# Binder design against a Bacteroidota GDSL-like lipase/acylhydrolase

The site on this GDSL-like lipase/acylhydrolase mixes aromatic, leucine and proline side chains with several carboxylates and a few basic groups. A binder has to cover the nonpolar surface while leaving the charges paired or solvated. All structures and outcomes here are computed, and none rests on a binding measurement.

Target sequence: MKHLFVLSLFISCFFITHAQEHTEQPIRPDAVFMGNSITQNWRNFHPDFFTRNNFVGKGIGGEVTLQMLARFRRDVISLNPKVLVILAGTNDIAQNQGYVTHRQIMDNIASMVDLAHFNNIRVILCSVLPAYSYRWRPDEFNQTVRPAEAIQRLNGMIRKYALEHDCAYVDFWTPMSDDKGGMKDGLSSDGVHPHPDAYFFMEELITPVIQQLCMQ

Starting binder: MTQLERAAERLSFAEIRQWIAAAERFVERYGKRGPSKKIARRFAKFAKEFAAILKELEESSDD

Co-folded model of the target and the binder:
């Protein structure tokens, strides 16, 4: 009788502890980071940045803004974060899913902002990072599209939209760009994706902005 | 006019101060050793140059 009762208590305690470990995750994230491979790599290289701050990374490599909009309920709204960080647009300019206009890119971003605001989620819009060329595209594509100029034009639109529509704006582009509008030497090996250690600077820039919005 | 001065024409002084503070924190935390040291030196130079430009722009706006 006593041995069976004691064993039952140990089994019950073990399952409760084990179940708690399997379900332990942020109840409500302070921030969700929506983006592409740049955000995906951020989560993969710096997992501790996300876990220690109660942040969730939702970057998917190669995605354009329309693909992000299509998964927005699943990957953002369902998590009910306090803050949404959007770092998006470079794959649209690279035409990963075909040609889109800058207006269409902004319409997709604006739709994500509207969905976030309707759900009482505060928004940070980030500038698209510098890129002089997309290495997975041919030279004549890069000569025609001129990514550095196309990114700067999109960033002007993103900043204007943020200022007019109650979003915070975080500019990674200026401190990370060289005089040609590409990534500063040493910040990227392929001219598009940040070096793992460059994310430490991006973290120092964005974390106070997220924290301030969380306190409102 | 330098690239940094042209960037300052597009952005507010508050945005520029955020970068300077972020670069200074990055250098403080990662600038002394390890693989981040070279990157931290670039951001230390960046922070110093932007602080100088910001000071000049603030003095000009007072005129």
């Amino acid at each position: 009788m006593k041995h069976l009762f004691v064993l039952s208590l140990f089994i019950s305690c073990f399952f409760i502890t084990h179940a708690q470990e399997h379900t332990e995750q942020p109840i409500r994230p302070d921030a969700v980071f929506m983006g592409n491979s740049i955000t995906q790599n951020w989560r993969n290289f710096h997992p501790d940045f996300f876990t220690r701050n109660n942040f969730v990374g939702k970057g998917i490599g190669g995605e354009v803004t329309l693909q992000m909009l299509a998964r927005f309920r699943r990957d953002v709204i369902s998590l009910n974060p306090k803050v949404l960080v959007i770092l998006a647009g470079t794959n649209d300019i690279a035409q990963n899913q075909g040609y889109v206009t800058h207006r269409q890119i902004m319409d997709n971003i604006a739709s994500m902002v509207d969905l976030a605001h309707f759900n009482n989620i505060r928004v940070i819009l980030c500038s698209v990072l510098p890129a002089y060329s997309y290495r997975w595209r041919p030279d004549e594509f890069n000569q025609t599209v001129r990514p550095a100029e196309a990114i700067q034009r999109l960033n002007g639109m993103i900043r204007k939209y943020a200022l007019e529509h109650d979003c915070a704006y975080v500019d990674f582009w200026t401190p990370m760009s060289d005089d040609k509008g590409g990534m500063k030497d040493g910040l990227s090996s392929d001219g598009v994706h940040p070096h793992p250690d460059a994310y430490f600077f991006m973290e120092e820039l964005i974390t106070p902005v997220i924290q301030q919005l969380c306190m409102q | 006019m330098t690239q940094l001065e042209r960037a300052a024409e597009r952005l507010s002084f508050a945005e520029i101060r955020q970068w300077i503070a972020a670069a200074e924190r990055f250098v403080e935390r990662y600038g002394k050793r390890g693989p981040s040291k070279k990157i931290a030196r670039r951001f230390a130079k960046f922070a110093k140059e932007f602080a100088a430009i910001l000071k000049e722009l603030e003095e000009s706006s007072d005129d």

The binder has 63 residues in three helices, with helices 2 and 3 supplying most of the interface. Each trial mutates the incumbent, the best design so far. Mutations are always in the binder, and residues numbered above 63 always belong to the target.

## 1. A22R/S36R/I39Q

With A22R/S36R/I39Q, predicted binding comes out far weaker than for the starting design, which remains the incumbent. A22 sits against target F201, E204 and L205, S36 hydrogen-bonds to D197, and I39 contacts L187, H195 and D197. The variant has no reliable bound structure. Crowding by either arginine, or the loss of a nonpolar side chain at 39, could be responsible.

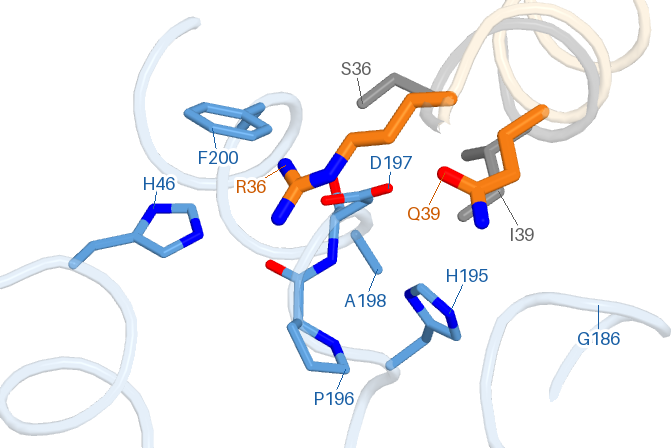
I39Q and S36R overlaid on the incumbent's pose near target H195 and D197, with old side chains gray, new ones orange and target residues blue. Here and below, any dashes link polar atoms that lie close in one sampled model; a bond that most other predictions lack is treated as absent in the text.

## 2. E15V/A22L/R25K

On this prediction, E15V/A22L/R25K would make binding far weaker, so the incumbent stays. The variant cannot be placed with confidence. Valine cannot keep E15's salt bridge to target R159, leucine may overfill A22's space, and lysine may not reproduce R25's hold on both the side chain and backbone of E204.

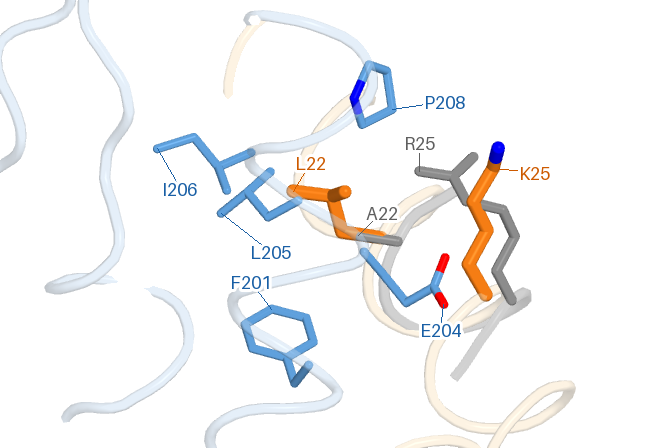
A22L and R25K overlaid on the incumbent's pose beside target F201, E204 and L205.

## 3. S12N/F43M

The predicted effect of S12N/F43M on target engagement is a large improvement, and both mutations carry forward. Residue 12 only grazes target R159 before and after. F43 lies against P175, L187 and F201, whereas M43 meets K184 and F201. Nearby, binder P35 and K38 gain contacts with H195 and D185, while L11 and R42 lose some packing. Flexible methionine may let helix 3 settle better, though its contribution is not isolated.

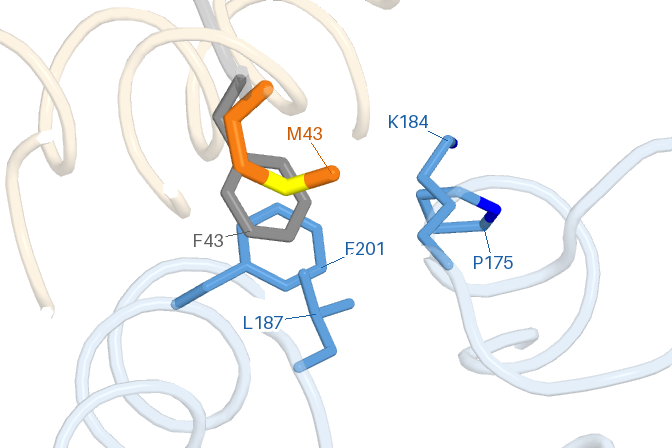
F43M among target P175, K184, L187 and F201.

## 4. E15D/R29K

With E15D/R29K, computed binding is far weaker than for the incumbent, and the pair is dropped. K29 keeps the packing and salt bridge with target E204. D15, however, has no stable contact, losing the R159 salt bridge along with an unfavorable approach to D171. Aspartate's shorter reach is a plausible cause, although contacts also shift along helix 3.

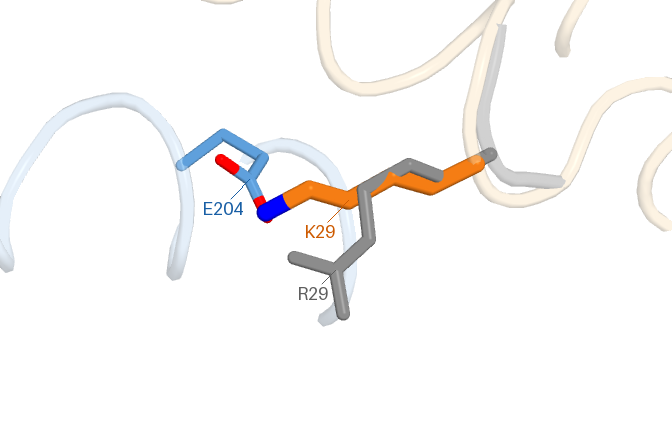
R29K beside target E204.

## 5. W19R

On this prediction, W19R would weaken binding greatly, so it is not kept. W19 hydrogen-bonds to the backbone of target D171 and covers D171, T174, P175 and L205. The arginine variant yields no dependable pose. Despite the nearby carboxylate, a long, charged side chain appears ill suited to this partly nonpolar spot.

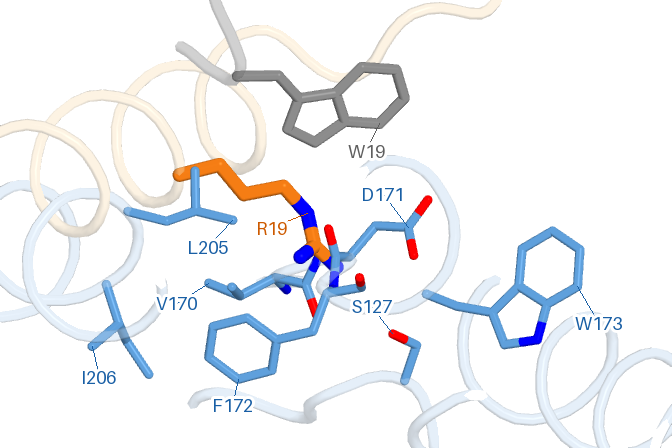
W19R overlaid on the incumbent's pose near target D171, W173 and L205.

## 6. W19N

Modelled target engagement improves with W19N, which joins the incumbent. N19 hydrogen-bonds to target D171 and touches P175, giving up tryptophan's contacts with T174 and L205. Binder A7 and Q18 pick up those two residues, and R10 gains a backbone hydrogen bond to R159, although A22 and P35 lose some packing. A compact, neutral amide may satisfy D171 while letting its neighbors approach.

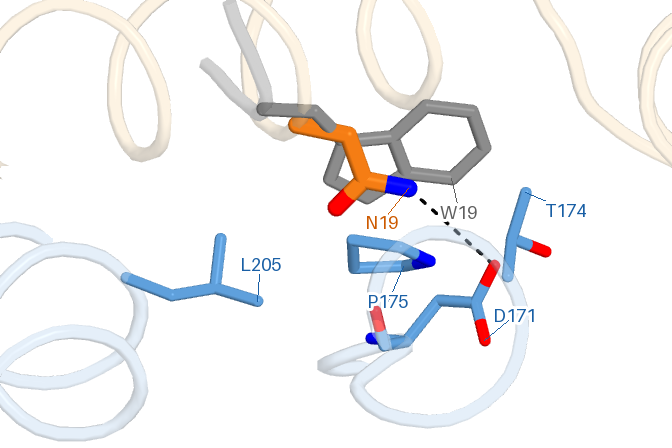
W19N with target D171, T174, P175 and L205.

## 7. R10Y/Y30V

With R10Y/Y30V, predicted binding falls far below the incumbent's, and neither mutation is kept. No credible complex emerges. R10's hydrogen bond to target R159 uses the backbone, so it need not depend on arginine. Y30 rests on F200, which valine may fail to reach, and valine also favors helices poorly. Either mutation could still be at fault.

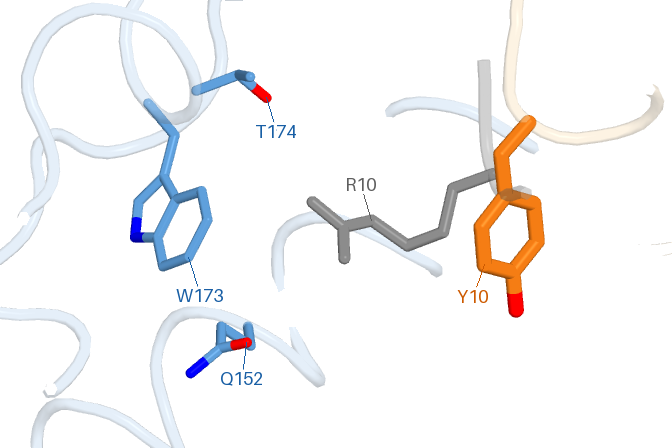
R10Y overlaid on the incumbent's pose near target Q152, W173 and T174.

## 8. N19Q/M43L

On this prediction, N19Q/M43L would make binding far weaker, leaving the incumbent in place. There, N19 bonds to target D171, and M43 now lies against P175, L187 and F201. The variant's placement is uncertain. Both mutations preserve chemical class, so glutamine's extra length or leucine's branching may be the problem.

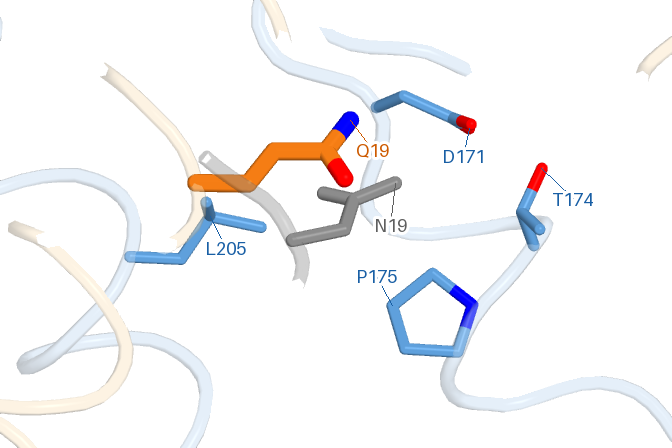
N19Q overlaid on the incumbent's pose near target D171 and P175.

## 9. A22H/P35N/S36R

Computed engagement is sharply reduced by A22H/P35N/S36R, and the set is discarded. A22 fits against target E204 and L205, P35 only brushes D197, and S36 bonds to D197 through both backbone and side chain. The variant lacks a trustworthy pose. As in trial 1, two small interface residues grow at once, which suggests crowding.

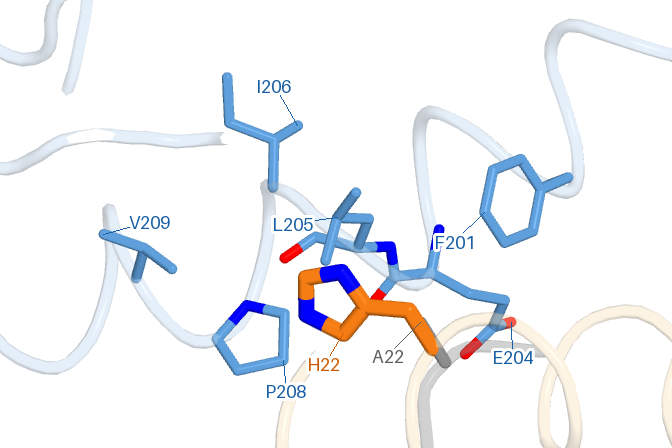
A22H overlaid on the incumbent's pose beside target F201, E204 and L205.

## 10. R10E/A22M/F46E

With R10E/A22M/F46E, modelled binding comes out far weaker, and the incumbent holds. No bound arrangement is convincing. F46E replaces a ring lying on target T174 and P175 with a carboxylate, and A22M again enlarges a closely packed residue. R10E adds further negative charge against an acidic site. Any of these could contribute.

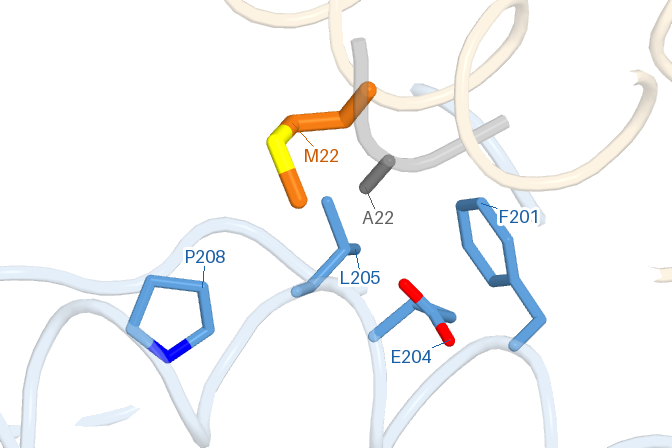
A22M beside target F201, E204, L205 and P208.

## 11. K38T/R42N

On this prediction, K38T/R42N would leave binding about the same, and the incumbent is retained. Both salt bridges to target D185 disappear, as does packing against G186 and L187. T38 still touches D185, and N42 still hydrogen-bonds to its backbone. These ion pairs seem to add little, perhaps because water competes well for the charges.

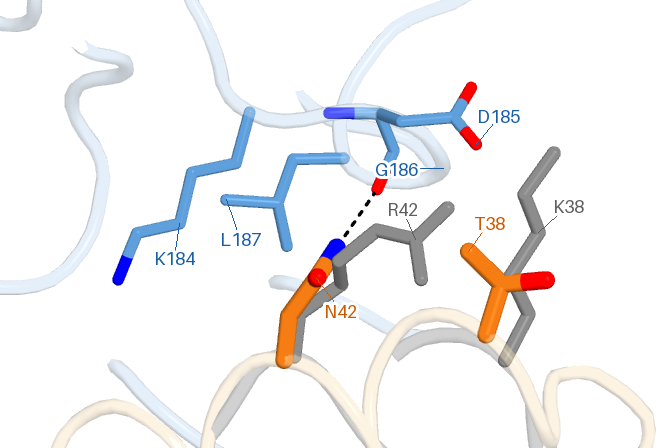
K38T and R42N along target K184, D185, G186 and L187.

## 12. N12Q/Q18M/N19R

Predicted engagement drops steeply with N12Q/Q18M/N19R, so none carries forward. In the incumbent, N12 hardly meets target R159, Q18 leans on L205 and N19 bonds to D171. The variant cannot be positioned reliably. Arginine at 19 is the leading suspect, given its effect alone in trial 5.

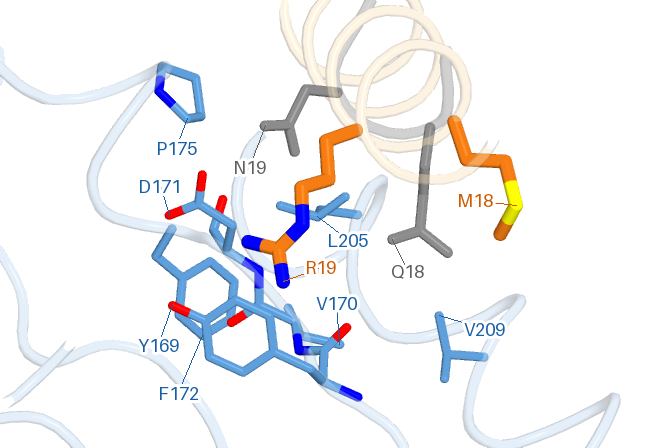
Q18M and N19R overlaid on the incumbent's pose near target D171, P175 and L205.

## 13. E59D

With E59D, computed binding comes out about equal to the incumbent's, and E59 stays. Neither side chain makes a lasting target contact from this position near the end of helix 3. The charge is also unchanged, consistent with a neutral result.

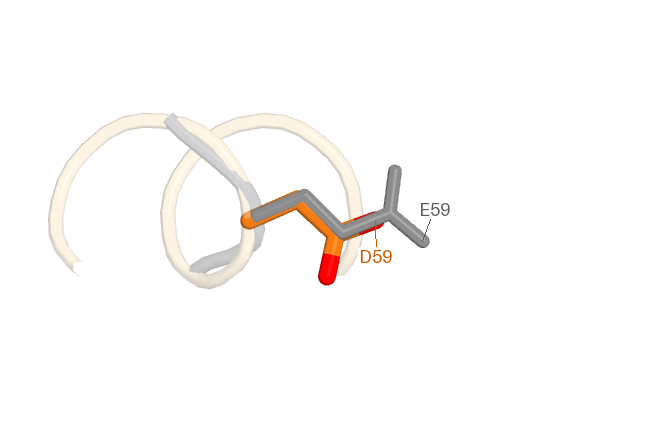
E59D, with no target residue close enough to draw.

## 14. K38R

On this prediction, K38R would make little difference to binding, so K38 remains. Arginine keeps the contact with target G186 but loses the packing and salt bridge with D185. This supports the inference that the ion pair at 38 is dispensable.

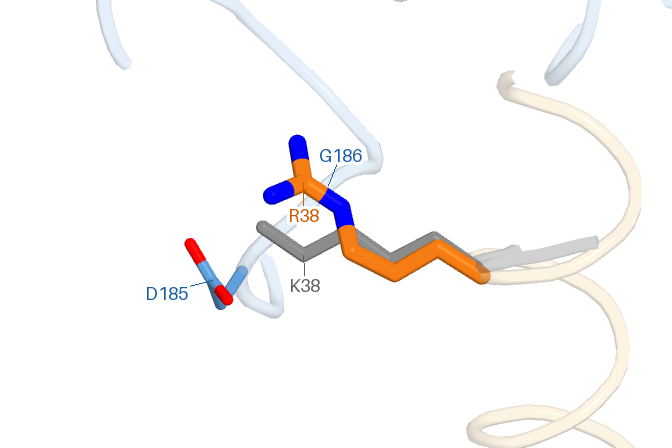
K38R beside target D185 and G186.

## 15. R10L/P35S/A51K

Modelled engagement improves with R10L/P35S/A51K, and this variant becomes the incumbent. S35 hydrogen-bonds to target D197, which proline only skims. L10 keeps the backbone bond to R159, and residue 51 has no persistent contact in either form. Binder L11 gains packing against D171 and R33 against F200, while Q18 leaves L205. The added donor for D197 is a plausible explanation, but the three mutations are not separated.

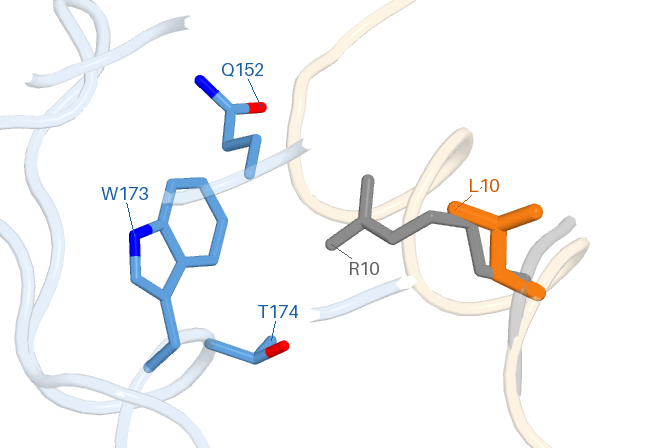
R10L near target Q152, W173 and T174.

## 16. E15N/R42V

With E15N/R42V, predicted binding is weaker than for the incumbent, and the pair is dropped. N15 trades the salt bridge with target R159 for a hydrogen bond to the Y169 backbone. V42 touches K184 instead of D185 and L187. Helix 1 contacts also rearrange, with Q3 and A7 losing interactions. The lost R159 pairing echoes trial 4, but valine also forfeits the D185 backbone bond that asparagine keeps in trial 11.

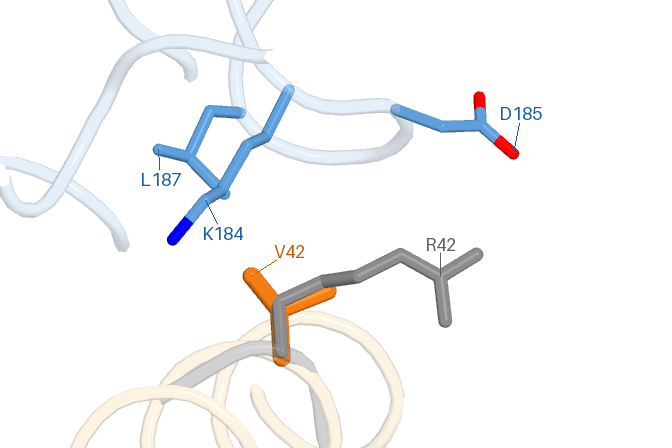
R42V beside target K184, D185 and L187.

## The best design and what the target wants

The best design carries R10L/S12N/W19N/P35S/F43M/A51K. It is predicted to bind far better than the start, with a confidently modelled interface.

Final sequence: MTQLERAAELLNFAEIRQNIAAAERFVERYGKRGSSKKIARRMAKFAKEFKAILKELEESSDD

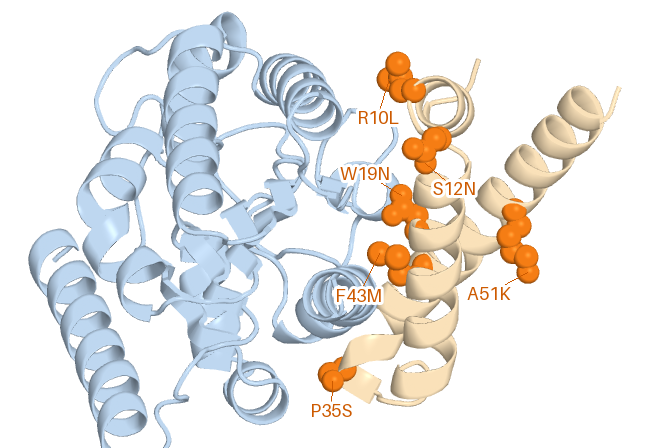
The final complex, with the target pale blue, the binder pale orange and side chains that differ from the start as orange spheres.

The predictions favor a nonpolar face in which binder F26 and Y30 cover target F200, with F26 also on F201, while I39, M43 and F46 span L187, F201 and P175. Within it they favor methionine at 43 and alanine at 22. Every larger residue at 22 accompanies a large predicted loss, although all these positions are varied only in combination, and F26 not at all.

Around that face, they favor polar groups of suitable reach: glutamate at 15 for target R159, asparagine at 19 for D171, serines at 35 and 36 for D197, and arginines at 25 and 29 for E204. The evidence is cleanest at 19, where asparagine outranks tryptophan and arginine falls far behind. Salt bridges to D185 appear optional, though a donor at 42 for its backbone may help. The predictions argue against arginine at 19 and, less directly, against bulk at 22 or 36, shorter side chains at 15 or 30, and polar replacements at 39 or 46.